The target is a DUF4376 domain-containing protein.

Target sequence: MIQKVIKYKHEGNTYDSFSQLKQAYPYISFPIGAGDDVLLALGIEKVKAYPPLERCKEIMQTKAGITFSQKRDSIRWLDINGNKYGFDCASEDITNFMAAYTPLLIAGTGTVFYKVWLSETEKGIVELTTDNMTAVYTAVRSGQMVAYTWYEAKKSEIQNAEDIKALLEITLED

Starting binder sequence: SLKIALLAVEEAQNEIRLILDDMDFHEEDVEKAASPKGKEAFEEIKEKSEIAGKLIKMLVALEALEEKIKEVEKKL

In silico complex, binder last:
């Protein structure tokens, strides 16, 4: 969603702030408390409009990045030994996961005690085999690739929008 | 990232300006009241609406935060 901003129109020109208007017309003395009708009497129309296209694209790119990070880092839920466990996927969680997983890969066997989500509100420690940790790794990797693919597509859609109408049709919701 | 923080601050400021505009507090009066030399303008608005006074104080705080974020960004 892109917010509309207050703009000022005077003599066929559009200004993106009151300060810009004043800089262009320093000889106009604006009364204190000048409402819309006072401005209109001075030939100034106040409007609510979207920012310029390039600024709107910057805003959309930033919001797409936020959504991308949420998709990339979302908890991955897996069915392991008949139990549904959630795995945190933020950067520090990946580091902790690899620290637990790498020794199992080197040994070729074994288990590790690892902290997981038992439900949406409760964490606990469970014993996971090398095969369990490989399944987690695969699920996390796959989810990250889906997020990156989504993000690259959205960046392209945003960049290629030719006007604000086209830009506003791009959805960032899952 | 600090770009995300800057966008959030800018959007909050814009929303507050839109609310103030809907309350008939024009951008010119709000800018004056939010300025360092605007104590008299601020007190005039506050006397008309305590809520508008609080919103302008929020604008001043957000402007200070925005400036601080930009300072940190320059050091990175």
């Amino acid at each position: 969603m892109i917010q509309k901003v207050i703009k000022y129109k005077h003599e066929g020109n559009t200004y993106d702030s009151f300060s810009q208007l004043k800089q262009a017309y320093p000889y106009i003395s604006f009364p204190i408390g000048a409402g819309d009708d006072v401005l209109l009497a001075l030939g100034i129309e106040k409007v609510k409009a979207y920012p310029p296209l390039e600024r709107c694209k910057e805003i959309m790119q930033t919001k797409a990045g936020i959504t991308f990070s949420q998709k990339r880092d979302s908890i991955r839920w897996l069915d392991i030994n008949g139990n549904k466990y959630g795995f945190d996927c933020a950067s520090e969680d990946i580091t902790n996961f690899m620290a637990a997983y790498t020794p199992l890969l080197i040994a070729g066997t074994g288990t590790v005690f690892y902290k997981v989500w038992l439900s949406e509100t409760e964490k606990g420690i469970v014993e996971l085999t090398t095969d369990n940790m490989t399944a987690v790794y695969t699920a996390v990797r796959s989810g990250q690739m889906v997020a990156y693919t989504w993000y690259e597509a959205k960046k392209s859609e945003i960049q290629n929008a030719e006007d604000i109408k086209a830009l506003l049709e791009i959805t960032l919701e899952d | 990232s600090l770009k995300i923080a800057l966008l959030a601050v800018e959007e909050a400021q814009n929303e507050i300006r839109l609310i103030l505009d809907d309350m008939d507090f024009h951008e010119e009066d709000v800018e004056k009241a939010a300025s360092p030399k605007g104590k008299e303008a601020f007190e005039e608005i506050k006397e008309k609406s305590e809520i508008a006074g609080k919103l302008i104080k929020m604008l001043v705080a957000l402007e200070a935060l925005e400036e601080k974020i930009k300072e940190v960004e320059k050091k990175l």

All structures and binding outcomes here are computed predictions, not laboratory measurements.

What does Asn14Phe, in the binder's first helix, do to predicted affinity for the target?

Result: It lowers it sharply. Binder Asn14 hydrogen-bonds to target Gln3 and to the backbone of target Lys4. Phenylalanine is bulkier and cannot make those bonds, which may be why the mutant has no reliable pose. The starting design remains the running best.

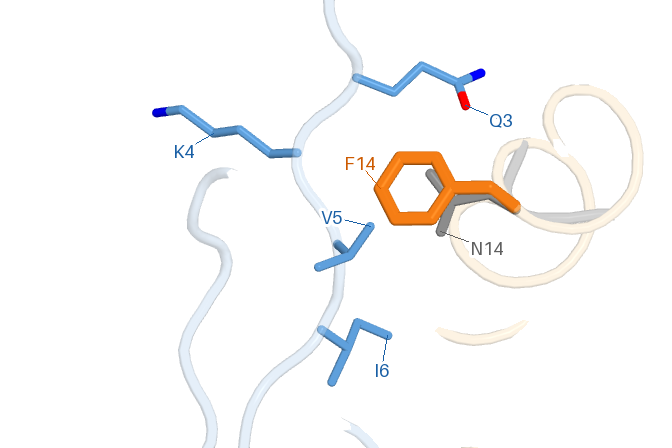
Asn14Phe laid onto the starting pose near target Gln3, Lys4, Val5 and Ile6, with the old side chain gray, the new one orange and target residues blue. Each close-up shows one of several predicted models, with close polar atoms joined by dashes; the description keeps to bonds found in a majority of the models.

With His26Asp, in the loop after the first helix, does the binder become less sticky toward the target in the model?

Result: No, it is predicted to be about equally sticky. Binder His26 only grazes target Ala34, Gly35, Asp36 and Lys46, and aspartate brushes the same residues apart from Asp36. Little seems to be gained or lost, and the replacement is not kept.

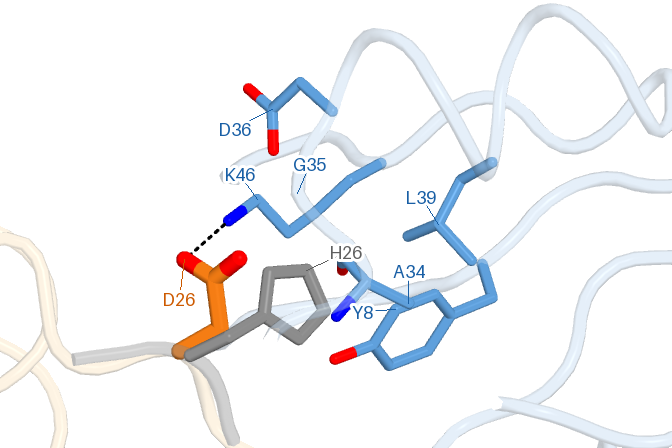
His26Asp beside target Ala34, Gly35, Asp36 and Lys46.

Is the Leu18Glu + His26Thr mutant predicted to bind less well than the running best?

Result: Yes, less well. Binder Leu18, in the first helix, rests against target Ile6 and Lys48, while the mutant cannot be placed with confidence. A charge next to the greasy Ile6 is a plausible cause, but the effect of Thr26 cannot be separated from it. Both replacements are dropped.

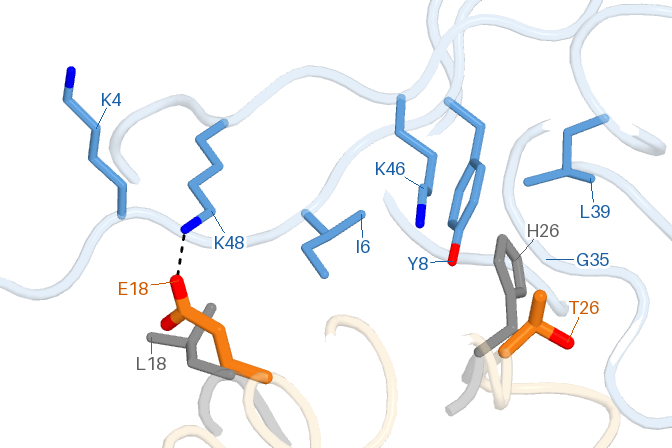
Leu18Glu + His26Thr near target Ile6, Tyr8, Gly35, Lys46 and Lys48.

What happens to computed affinity with His26Asn + Glu31Asn, in the loop and the second helix?

Result: It rises. Where histidine made only glancing contact, binder Asn26 hydrogen-bonds to the backbone of target Ala34, a job that suits a small amide. Binder Glu31 only skimmed target Phe18 and Ser19, and Asn31 has no lasting contact. Nearby, binder Glu28 gains a salt bridge to target Lys22, and binder Glu27 stops packing against target Tyr8. The new bonds may explain the gain, though neither replacement is tested alone. This mutant becomes the running best.

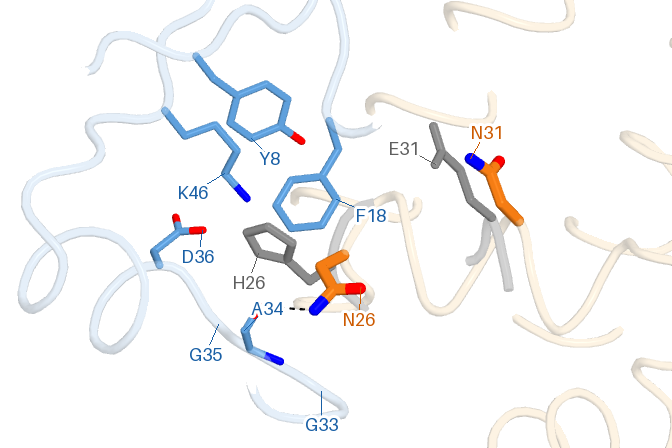
His26Asn + Glu31Asn with target Tyr8, Phe18, Gly33, Ala34 and Gly35.

Is Leu7Phe, early in the first helix, expected to make the binder less sticky?

Result: Yes, the prediction is far less sticky. Binder Leu7 lies against Ile59, Thr62 and Lys63 on a target helix, and phenylalanine touches the same residues, so the contacts do not explain the drop. Perhaps the rigid ring fits this surface less comfortably. Leu7 stays.

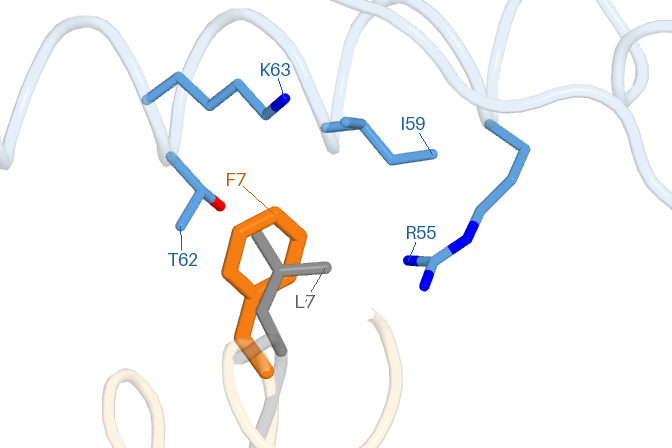
Leu7Phe against target Arg55, Ile59, Thr62 and Lys63.

Does the Arg17Lys + Asp21Asn mutant, altered in the first helix, bind less well than the running best in the model?

Result: Yes, its predicted binding is weaker. Arginine and lysine at binder position 17 both make only faint contact with target Ile6. Binder Asp21 packs against Ile6 and forms salt bridges with target Lys46 and Lys48; neutral asparagine keeps the Ile6 contact but offers the lysines only a hydrogen bond to Lys46. Losing the charge pairing probably outweighs any relief of repulsion from target Asp36, although Lys17 may contribute. Neither replacement is kept.

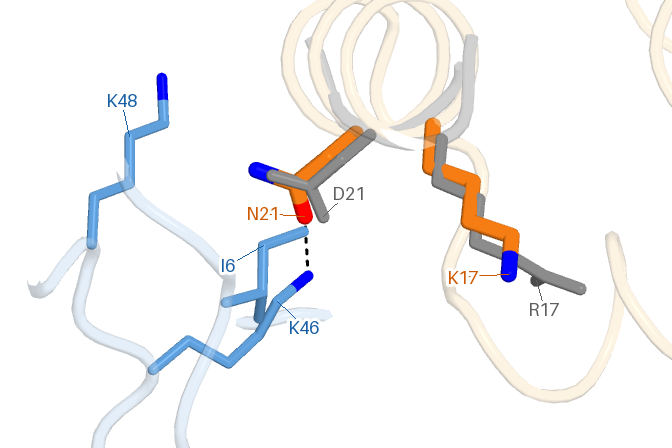
Arg17Lys + Asp21Asn near target Ile6, Lys46 and Lys48.

What does Glu28His, in the second helix, do to modelled affinity?

Result: It raises it. Binder Glu28 packs against target Phe18 and pairs with target Lys22. Histidine gives up that salt bridge but lies against both Phe18 and target Phe30, and hydrogen-bonds to the Phe30 backbone. Binder Lys32 also settles against target Ile32. A ring with polar nitrogens seems well matched to aromatic side chains beside an accessible backbone. His28 joins Asn26 and Asn31 in the running best.

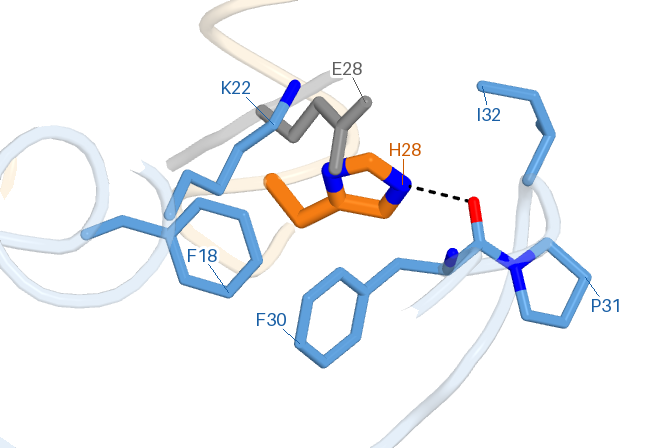
Glu28His among target Phe18, Lys22, Phe30, Pro31 and Ile32.

With Asn14Gln, does the binder become less sticky in the prediction?

Result: Yes, much less sticky, as modelled. Glutamine carries the same amide on a side chain one carbon longer, yet it loses the hydrogen bonds to target Gln3 and the Lys4 backbone and simply leans on target Val5. The site appears to need the amide at just the right reach, so Asn14 stays.

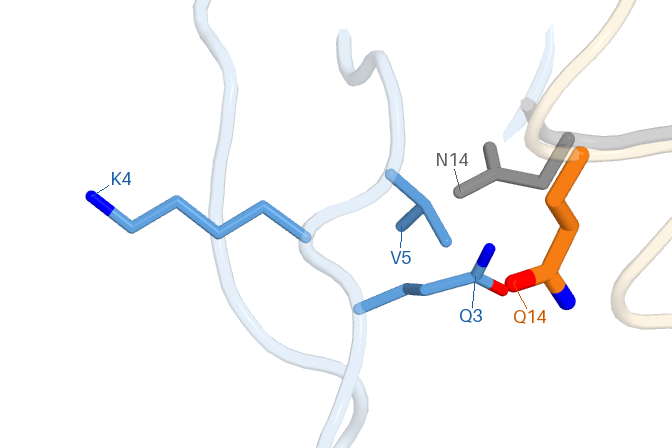
Asn14Gln beside target Gln3, Lys4 and Val5.

Is the Glu15Gln + Glu44Phe mutant, altered in the first and third helices, computed to bind less well than the running best?

Result: Yes, far less well. Binder Gln15 keeps glutamate's hydrogen bond to target Gln3 and also packs against it, while position 44 has no stable target contact before or after. However, the binder shifts. Its Glu11 and Asn14 lose their hydrogen bonds to Gln3, its Asn14 meets target Val5, and its Arg17 reaches target Phe18 and the backbone of target Ile32. The disturbed grip on Gln3 may account for the loss, but either replacement could cause the shift. Both are discarded.

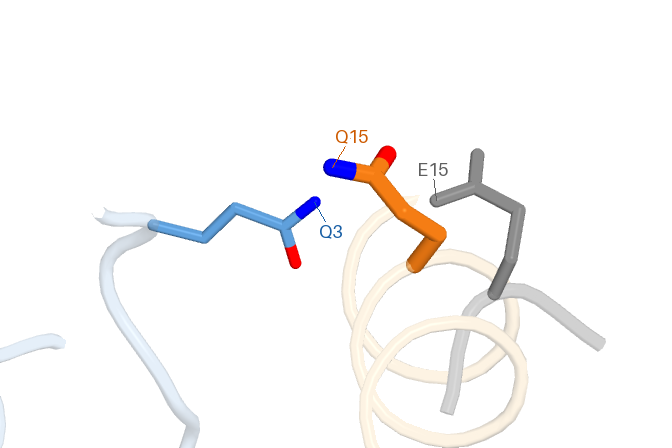
Glu15Gln next to target Gln3.

How does Asn14Asp change predicted affinity for the target?

Result: It lowers it greatly. Aspartate matches asparagine in size but is charged and cannot donate a hydrogen bond. It rests on target Val5, without the bonds to target Gln3 and the Lys4 backbone. Binder Glu11 also stops packing on Gln3, binder Glu15 loses its bond to Gln3, and binder Glu27 loses one to the backbone of target Phe18. Taken with phenylalanine and glutamine, this suggests that position 14 needs both short reach and a donor group. Asn14 is retained.

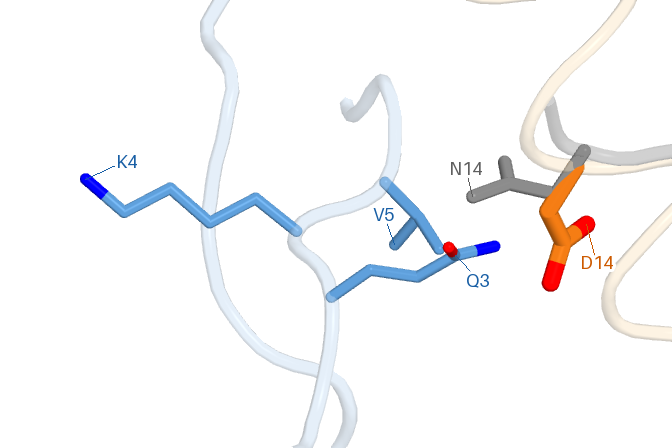
Asn14Asp with target Gln3, Lys4 and Val5.

Does Glu11Arg, in the first helix, leave the binder less sticky in the model?

Result: Yes, it is predicted to be far less sticky. Binder Glu11 packs against target Gln3, makes a backbone hydrogen bond with it and forms a salt bridge with target Lys63. The mutant finds no dependable pose, plausibly because arginine turns attraction to Lys63 into repulsion. Glu11 stays.

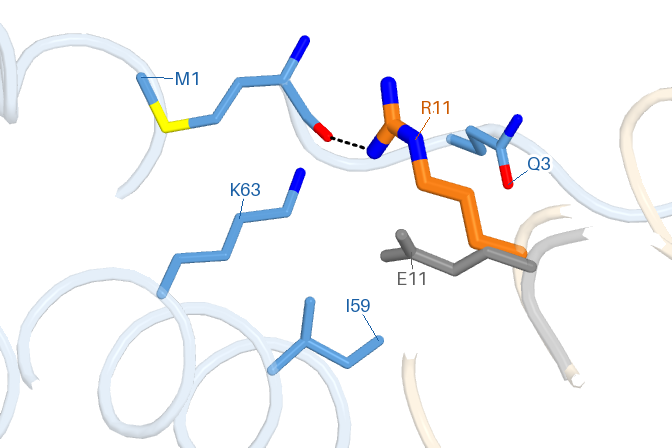
Glu11Arg near target Met1, Gln3, Ile59 and Lys63.

Is the Asn26Phe + Glu27Tyr mutant, where the loop meets the second helix, expected to bind less well than the running best?

Result: Yes, less well. Binder Phe26 spreads over target Tyr8, Phe18, Ala34 and Leu39 and bonds to Ala34 backbone to backbone. Binder Tyr27, however, packs on target Ile32, abandoning glutamate's hydrogen bonds to Tyr8 and the Phe18 backbone. Binder His28 trades its bond to the target Phe30 backbone for one to Pro31, and binder Asp29 trades its bond to target Gly33 for a salt bridge with Lys22. Binder Asp24 also nears the like charge of target Asp36. The added packing apparently fails to repay this rearrangement, and the pair is dropped.

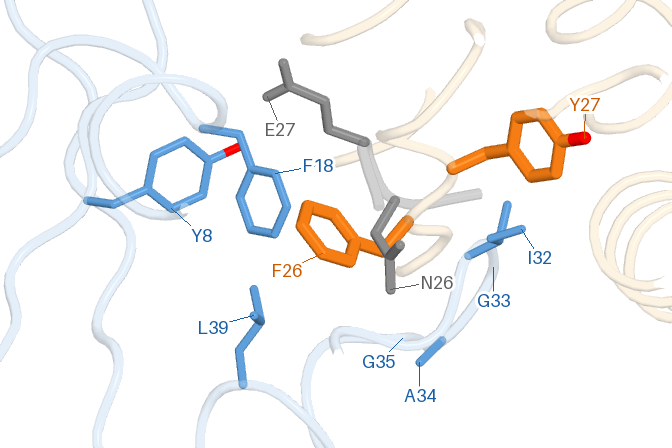
Asn26Phe + Glu27Tyr among target Tyr8, Phe18, Ile32, Ala34 and Leu39.

What does Leu18His + Asp29Leu, in the first and second helices, do to computed affinity?

Result: It lowers it. Binder His18 still touches target Ile6 but leaves target Lys48 and hydrogen-bonds to the target Lys4 backbone. Meanwhile, binder Asn14 loses its own bond there, and binder Asp21 loses its salt bridge to Lys48. Binder Asp29 packs on target Ile32 and bonds to the backbone of target Gly33, whereas leucine merely rests on Gly33. Either set of losses could be responsible, and neither replacement is carried forward.

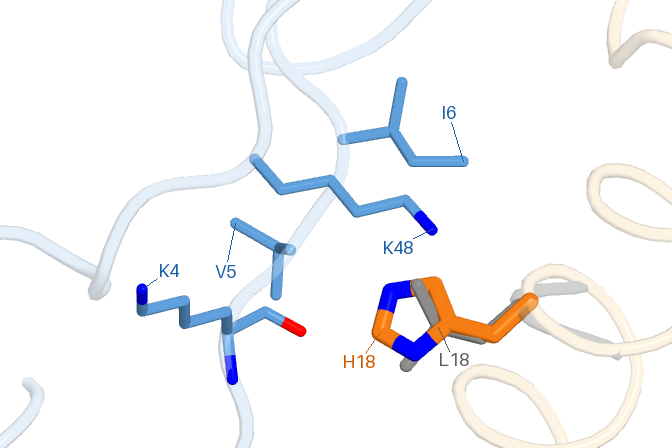
Leu18His beside target Lys4, Val5, Ile6 and Lys48.

With Asp29Asn + Asn31Ser, both in the second helix, is the binder predicted to become less sticky?

Result: Yes, less sticky. Binder Asn29 keeps the hydrogen bond to the target Gly33 backbone but packs against Gly33 instead of target Ile32. Binder Asn31 at most brushes target Phe18 and Ser19, and serine makes no consistent contact. These small differences do not clearly explain the decline. The running best is unchanged.

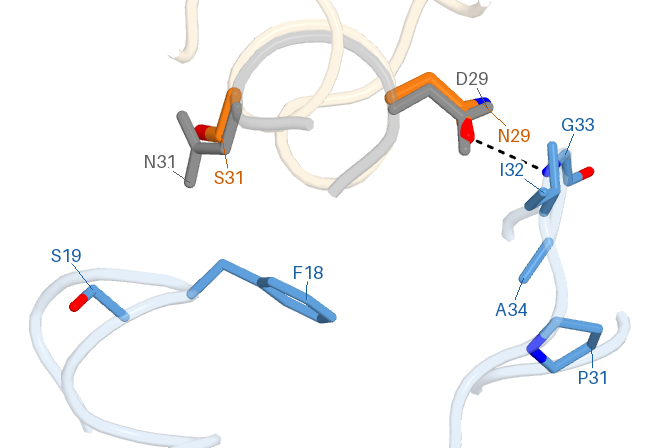
Asp29Asn + Asn31Ser near target Phe18, Ser19, Ile32 and Gly33.

Does the model have the Leu18Ile + Asp29Gln mutant binding less well than the running best?

Result: Yes, predicted binding is much weaker. Binder Ile18 touches target Ile6 and Lys48 just as leucine does, but binder Asn14 loses its hydrogen bonds to target Gln3 and Lys4. Binder Gln29 rests on target Gly33 without bonding to it and leaves target Ile32, which binder His28 now touches. Isoleucine branches closer to the backbone and may disturb Asn14, one helical turn away, though Gln29 could matter as much. Both are set aside.

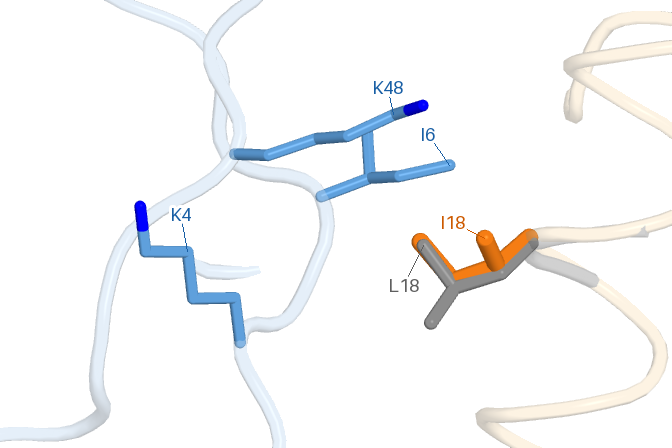
Leu18Ile against target Lys4, Ile6 and Lys48.

What is the predicted effect on affinity of Lys32Ile + Ala41Ile, in the second and third helices?

Result: It raises it. Binder Lys32 packs against target Ile32, while the isoleucine replacing it only grazes that residue. Binder position 41, which has no lasting contact as alanine, now reaches target Ile32 as isoleucine. A larger nonpolar side chain plausibly covers this greasy loop residue better, though the gain belongs to the pair. Both replacements are kept.

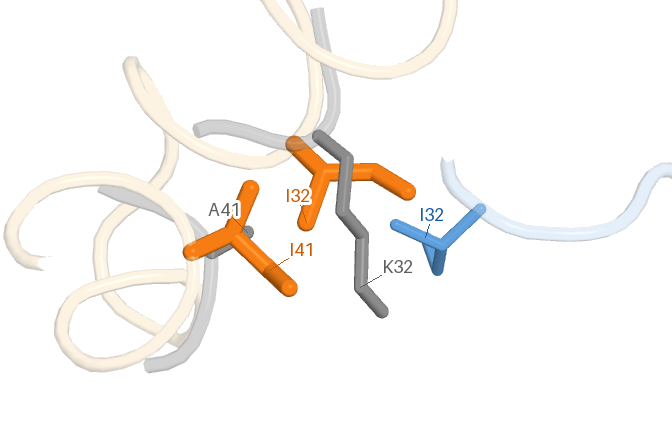
Lys32Ile + Ala41Ile around target Ile32.

The best design overall carries His26Asn + Glu28His + Glu31Asn + Lys32Ile + Ala41Ile. It has a confidently modelled interface and is predicted to bind far better than the starting design.

Final binder sequence: SLKIALLAVEEAQNEIRLILDDMDFNEHDVNIAASPKGKEIFEEIKEKSEIAGKLIKMLVALEALEEKIKEVEKKL

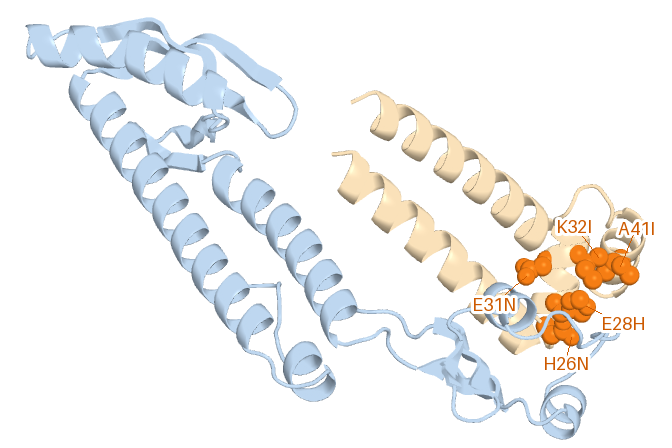
The final complex, with the target pale blue, the binder pale orange and the side chains that differ from the start as orange spheres.

For this target, the predictions favor preserving the binder's first helix. It needs a short amide, Asn14, for target Gln3 and the Lys4 backbone, with acidic Glu11 beside target Gln3 and Lys63, and leucine rather than an aromatic ring at position 7. Paired replacements also support keeping Glu15 at target Gln3, Leu18 on target Ile6, and acidic Asp21 at target Lys46 and Lys48. Binder Ile4, Glu10 and Asp22 meet target Ile66, Arg55 and Lys48 respectively, but their importance is untested.

Further along the binder, the predictions favor small polar residues facing the target's backbone: Asn26 at Ala34 and Asp29 at Gly33. They also favor binder Glu27 bonding to target Tyr8, a polar ring at position 28 against target Phe18 and Phe30, and nonpolar Ile41, introduced together with binder Ile32, against the target's Ile32. They argue against changing the length or chemistry of Asn14, reversing the charge at position 11, or adding packing at the expense of the hydrogen bonds around positions 26 to 29.